# Shaping a nanobody against a Bacteroidota ferredoxin

This site on a Bacteroidota ferredoxin mixes greasy side chains with acidic ones and exposed backbone. A binder has to cover the nonpolar surface without stranding polar groups away from water or a partner. All structures and outcomes here come from computation rather than measurement.

Target sequence: MIHITVEDRTGSVETIEIPEDINLSLMEVLKASEYNILATCGGMALCATCHVEVLSGMERLHEASDDELNMLDTLPDADENSRLACQIRLNEQLDGLHIKIKGSLD

Starting nanobody: EVQLVESGGGLVQPGGSLTLSCAASGFTVIDNPVAWYRQAPGKKRELVAGIYIGGPTEYMDSVKGRFTISRDNAKNSVYLQMNSLRAEDTAVYYCATVEIRSKEFTFVWGQGTLVTVSS

Structure prediction before any mutation:
């Protein structure tokens, strides 16, 4: 089981448990877990609605692609800990990841 | 009811090819993740190939270039084309999707189809 700690927009913190060999991205997990993620790009890294801040565990993630970095650069609240959830594919190395939801609802 | 039914397994010589089929009901393959897994005797089940909801595909390293996952939305089916088969590909192959209820993730598995690669 992969354990991911999620801080939502209200400041509520929960840990979700996800099977290790699941073929989902973090965006799909968050949307299906009802964290109110619009995800208008459908996983194509074309929008900012799946923006998350990595509070701990960044070293466990693959490097962001140029497309992801370009999208993050358009966001005024993005920083060095920002990622797009649709670009984070789940695997066992993500166990213990801690994130905060940042994406816009509009 | 969500169901998956695999077919197409069998005995094949090294270097041969097989096509596995996964017929889905109770959900649509275009709107849900579907993946092929395999389990050899005495080993853990492992992800072989998957189609993400948005369409991107993913393969385990040892099958890249040899296996191709695809879907046919009109038939609500997912396929695994296996080429250049090797003895280490011998396993029971399963297709699966994931149901999510109240933040709980549950795999829904097919019955499995046996692939034996042997001379």

Numbering runs sequentially along each chain, not by an antibody scheme. Every edit is in the binder, and each candidate is compared with the parent sequence, the best design so far.

## The CDR3 and CDR2 faces

Q: In CDR3, V98 rests on target I22, while K103 forms a salt bridge with target E14. What does V98D/K103H do?

A: The candidate is far inferior by the score and has no reliable pose. Burying a carboxylate and weakening a salt bridge are both plausible costs.

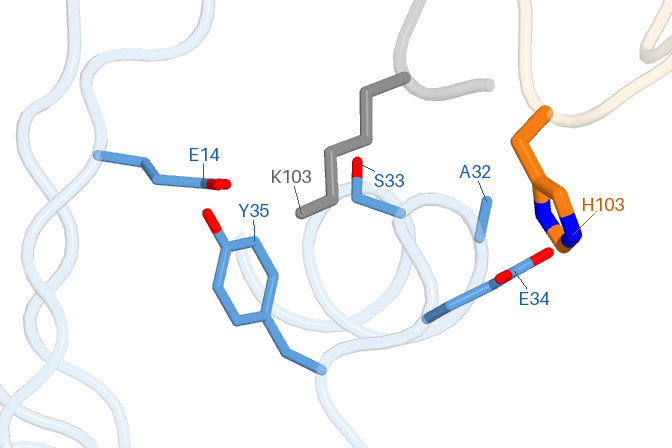
K103H overlaid on the parent pose near target E14, S33 and Y35, with the old side chain gray, the new orange and the target blue. Dashes in these pictures mark polar contacts in a single prediction; the text counts only contacts that most of the models share.

Q: CDR2's G50 grazes target N23, and CDR3's F107 covers target P19 and I22. How does G50A/F107I fare?

A: It is inferior by the score, and its placement is uncertain. The added methyl may crowd the interface, or isoleucine may cover less than the ring.

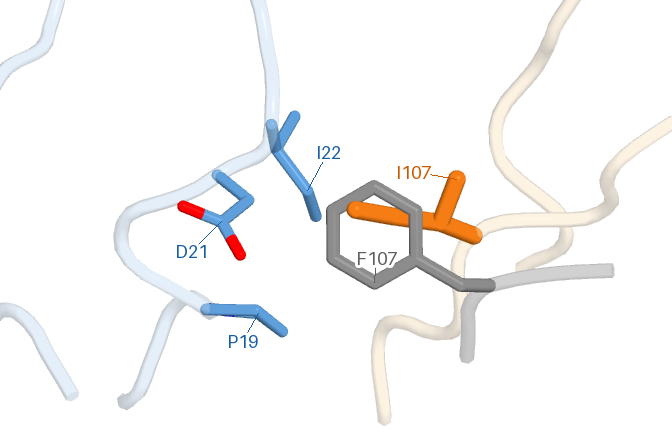
F107I beside target P19, D21 and I22.

Q: G50N/Y52W/I53K changes that glycine again, along with Y52, which lies against target N23, L24 and R89, and I53, which meets target E28. What follows?

A: The score is about level, and the parent sequence stays. N50 hydrogen-bonds to target N23, W52 keeps tyrosine's partners, and K53 turns to the target's G42 loop. Contacts seem to be traded without net gain.

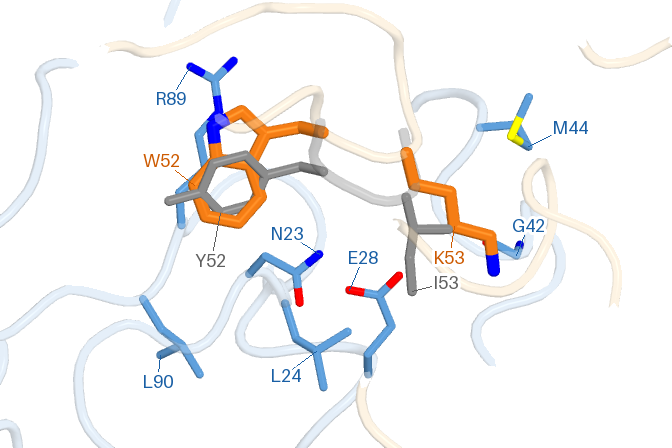
Y52W/I53K near target N23, E28, G42 and R89, with the parent overlaid on the new pose.

Q: I51's backbone bonds to target N23, and F105 sits among target I18, P19, I22, L24 and V29. With tryptophan again at 52, where does I51Q/Y52W/F105M rank?

A: By the score it is inferior, with no dependable pose. Since W52 is tolerated in the previous candidate, suspicion falls on Q51 or the lost phenyl ring.

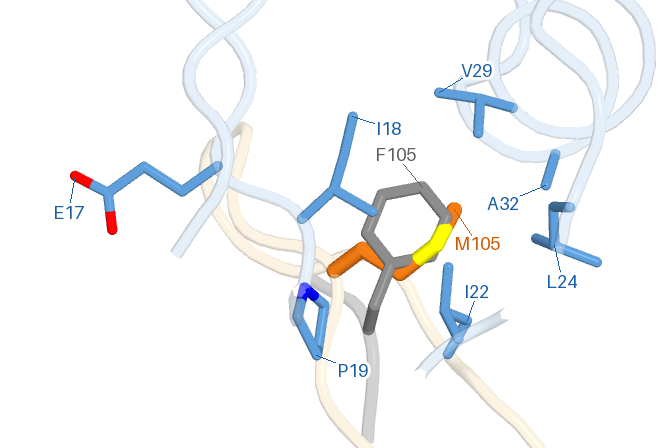
F105M among target I18, P19, I22, L24 and V29.

Q: CDR2's E58 brushes target R89; in CDR3, I100 touches target A32 and E104 has no lasting partner. What comes of E58S/I100Y/E104I?

A: Superior by the score, this becomes the parent sequence. S58 hydrogen-bonds to target N23, Y100 meets target S33, and I104 lies along target E17. Shedding two negative charges may suit this acidic target, though no edit is isolated.

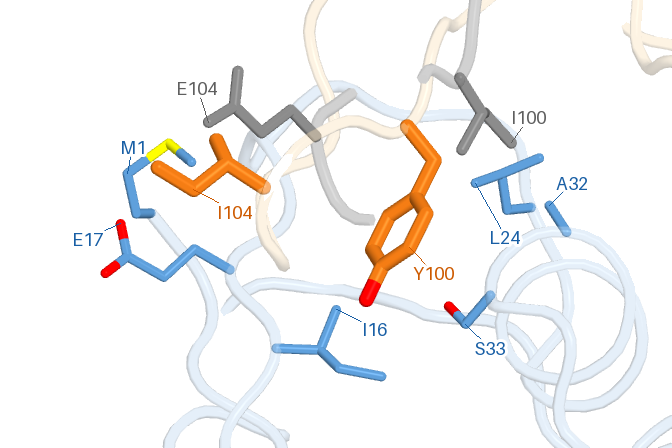
I100Y/E104I near target E17, A32 and S33.

## Around the target's D21–L24 loop

Q: CDR1's P33 leans on target L24. What is the effect of P33R?

A: The result is inferior by the score. R33 bonds to the backbone of target I22, but binder Y52, V98 and F105 all lose target L24. The long, charged side chain probably disturbs their shared packing.

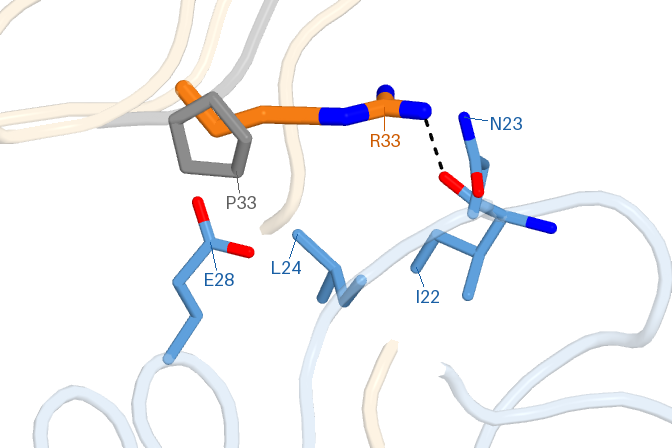
P33R beside target I22, N23, L24 and E28.

Q: I104 contacts target E17, and F107 spans target P19, D21 and I22. How does I104N/F107M compare?

A: It proves inferior by the score. N104 finds no stable partner, M107 keeps only target I22, and binder K103 and F105 lose their backbone hydrogen bonds with target E17. CDR3 appears to loosen from the target's strand.

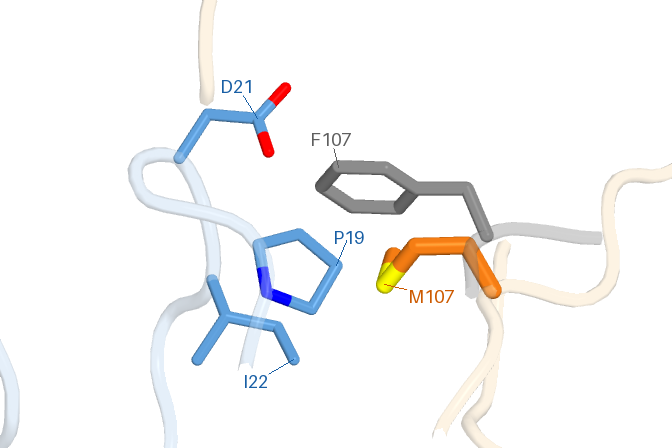
F107M near target P19, D21 and I22.

Q: Y52 now hydrogen-bonds to target N23. What if Y52L/F107Y removes its ring and adds a hydroxyl to the one over target P19?

A: The score hardly moves, so neither edit is kept. L52 preserves the packing, while Y107 covers target P19 and I22 and bonds to the backbone of target D21. Binder backbone bonds to target N23 replace side-chain ones, perhaps compensating.

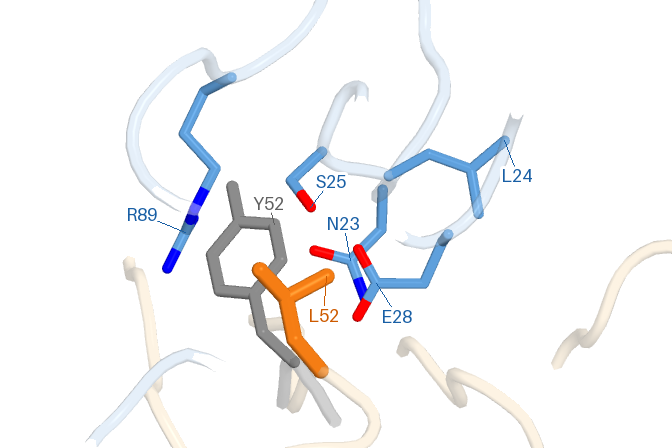
Y52L among target N23, L24, E28 and R89.

Q: Y52 and S58 both hydrogen-bond to target N23. What happens with Y52E/S58H?

A: The candidate roughly ties by the score, leaving the parent sequence in place. H58 touches target R89, and E52 forms a salt bridge with that arginine but sits near target E28. Attraction and repulsion may cancel.

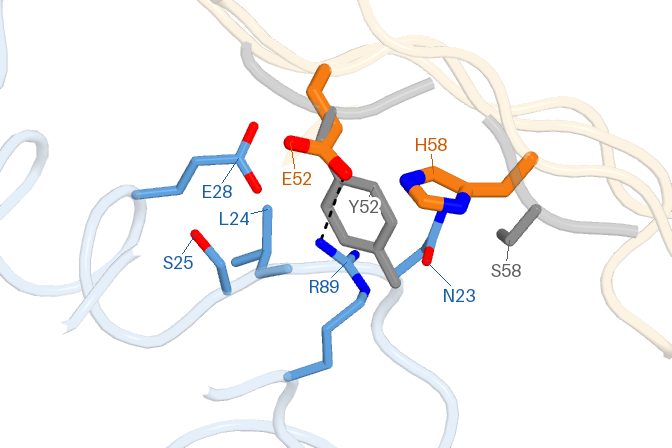
Y52E/S58H near target N23, E28 and R89.

## Along the target's helix

Q: Y100 rests against target S33, just past the helix. What does Y100M bring?

A: It is superior by the score and is carried forward. M100 still touches target S33, while binder I53 gains target M27, and Y52 moves its hydrogen bond to the backbone of target I22. The local contact does not explain the gain; adjustments elsewhere might.

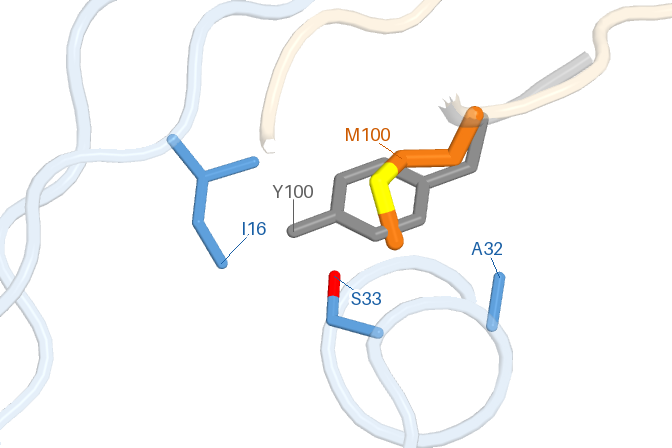
Y100M beside target I16, A32 and S33.

Q: With Y52 bonded to target I22 and I53 lying on target M27 and E28, how does Y52H/I53R perform?

A: This pair is inferior by the score. H52 hydrogen-bonds to target N23, E28 and R89, but R53 approaches target K31. Repulsion there, or loss of the tyrosine's bond, may outweigh the new contacts.

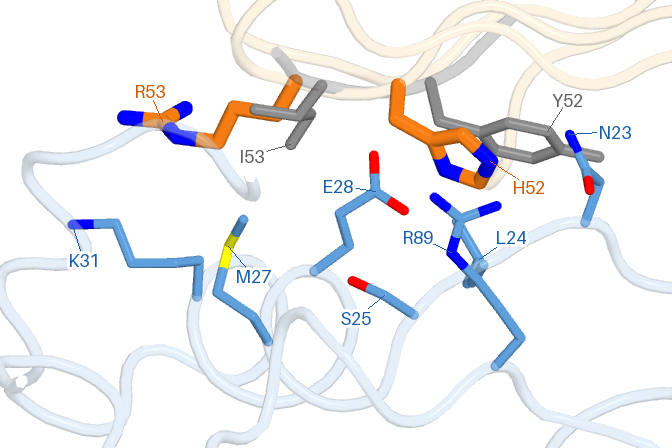
Y52H/I53R near target N23, E28, K31 and R89.

Q: P33 touches only target L24, and M100 only target S33. Where does P33V/M100Y land?

A: The candidate is superior by the score and becomes the parent sequence. V33 reaches target I22, L24 and E28, while target E34 gains a hydrogen bond from Y100 and a salt bridge from K103. Only valine distinguishes this design from the earlier Y100 parent, so its broader packing is the likely benefit.

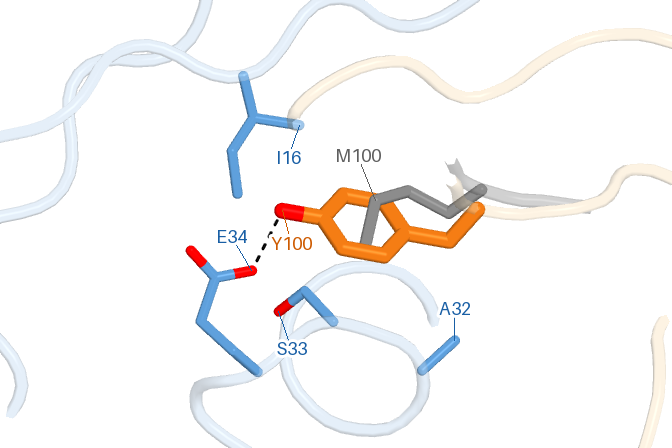
M100Y beside target A32, S33 and E34.

## The G42 loop and the strand–helix groove

Q: G54 pairs backbones with target G42, Y100 bonds to target E34, and F107 covers target P19 and I22. What does G54P/Y100L/F107M change?

A: By the score, it is inferior. Proline has no amide hydrogen and loses the backbone bond, while L100 and K103 no longer engage target E34. M107 keeps both neighbours. The polar losses may matter, but the edits cannot be separated.

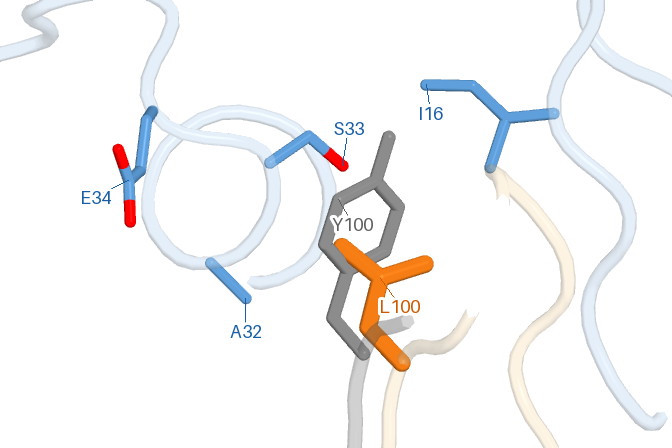
Y100L near target A32, S33 and E34.

Q: F105 nestles among target I16, I18, V29 and A32, and pairs backbones with target E17. What results from F105G?

A: It is far inferior by the score. The backbone bond survives, but the side-chain packing vanishes, the pose shifts, and binder V98 and Y100 lose contacts. The ring probably anchors CDR3 between strand and helix.

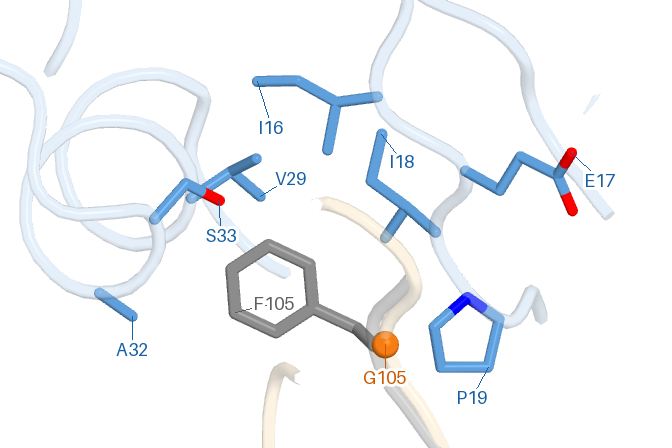
F105G among target I16, E17, I18, V29 and A32.

Q: I53 lies against target M27 and E28, and Y100 against target S33 and E34. How does I53L/Y100V rank?

A: It is about equal by the score and is not adopted. L53 keeps the same contacts, and V100 shifts to target A32. K103 forms a salt bridge with target E14, possibly offsetting the losses at target E34.

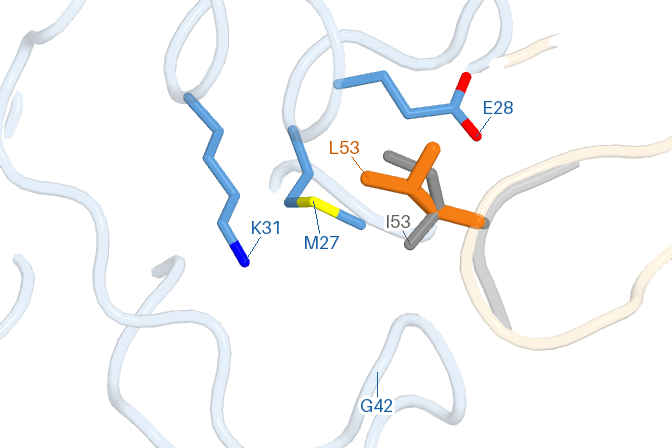
I53L beside target M27, E28 and K31.

Q: G54S/F105L alters the glycine bonded to target G42 and the ring in the target's groove. What is the outcome?

A: The candidate is inferior by the score. S54 touches target G43 but loses the backbone bond, and L105 no longer reaches target I16. Either loss could be responsible.

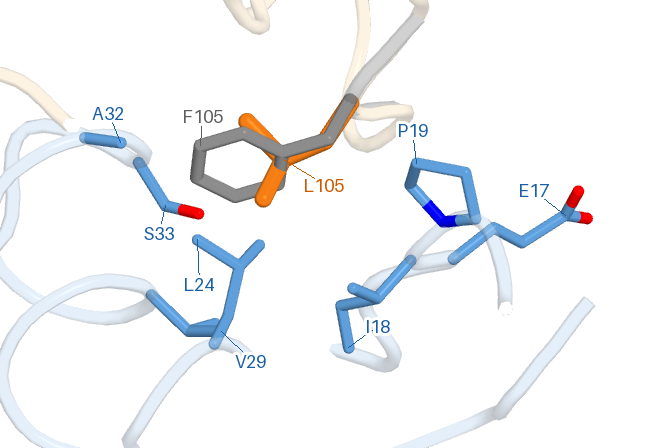
F105L near target I18, V29 and A32.

## What this target wants

The best design is the P33V/M100Y candidate, which carries P33V/E58S/I100Y/E104I relative to the start. It is far superior to the start by the score, and its interface is predicted with confidence.

Final sequence: EVQLVESGGGLVQPGGSLTLSCAASGFTVIDNVVAWYRQAPGKKRELVAGIYIGGPTSYMDSVKGRFTISRDNAKNSVYLQMNSLRAEDTAVYYCATVEYRSKIFTFVWGQGTLVTVSS

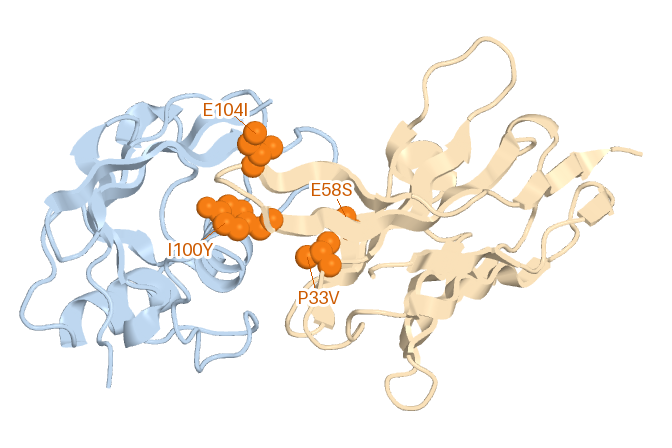
The final complex, with the target pale blue, the binder pale orange and side chains that differ from the start as orange spheres.

The predictions favor phenylalanine at binder position 105 to fill the groove, with CDR3's backbone paired to target E17. They also favor compact, nonpolar valine at 33, which joins binder V98 against target I22 and L24.

Less certainly, because the evidence comes from combined edits, they favor an aromatic ring at 107, isoleucine at 104, lysine at 103 near the target's glutamates, serine at 58 and glycine at 54. Binder positions 52, 53 and 100 accept several side chains, depending on their neighbours.

The predictions argue most clearly against removing the side chain at 105 or placing arginine at 33. They also suggest avoiding an acid at 98 and a positive charge pointed toward target K31.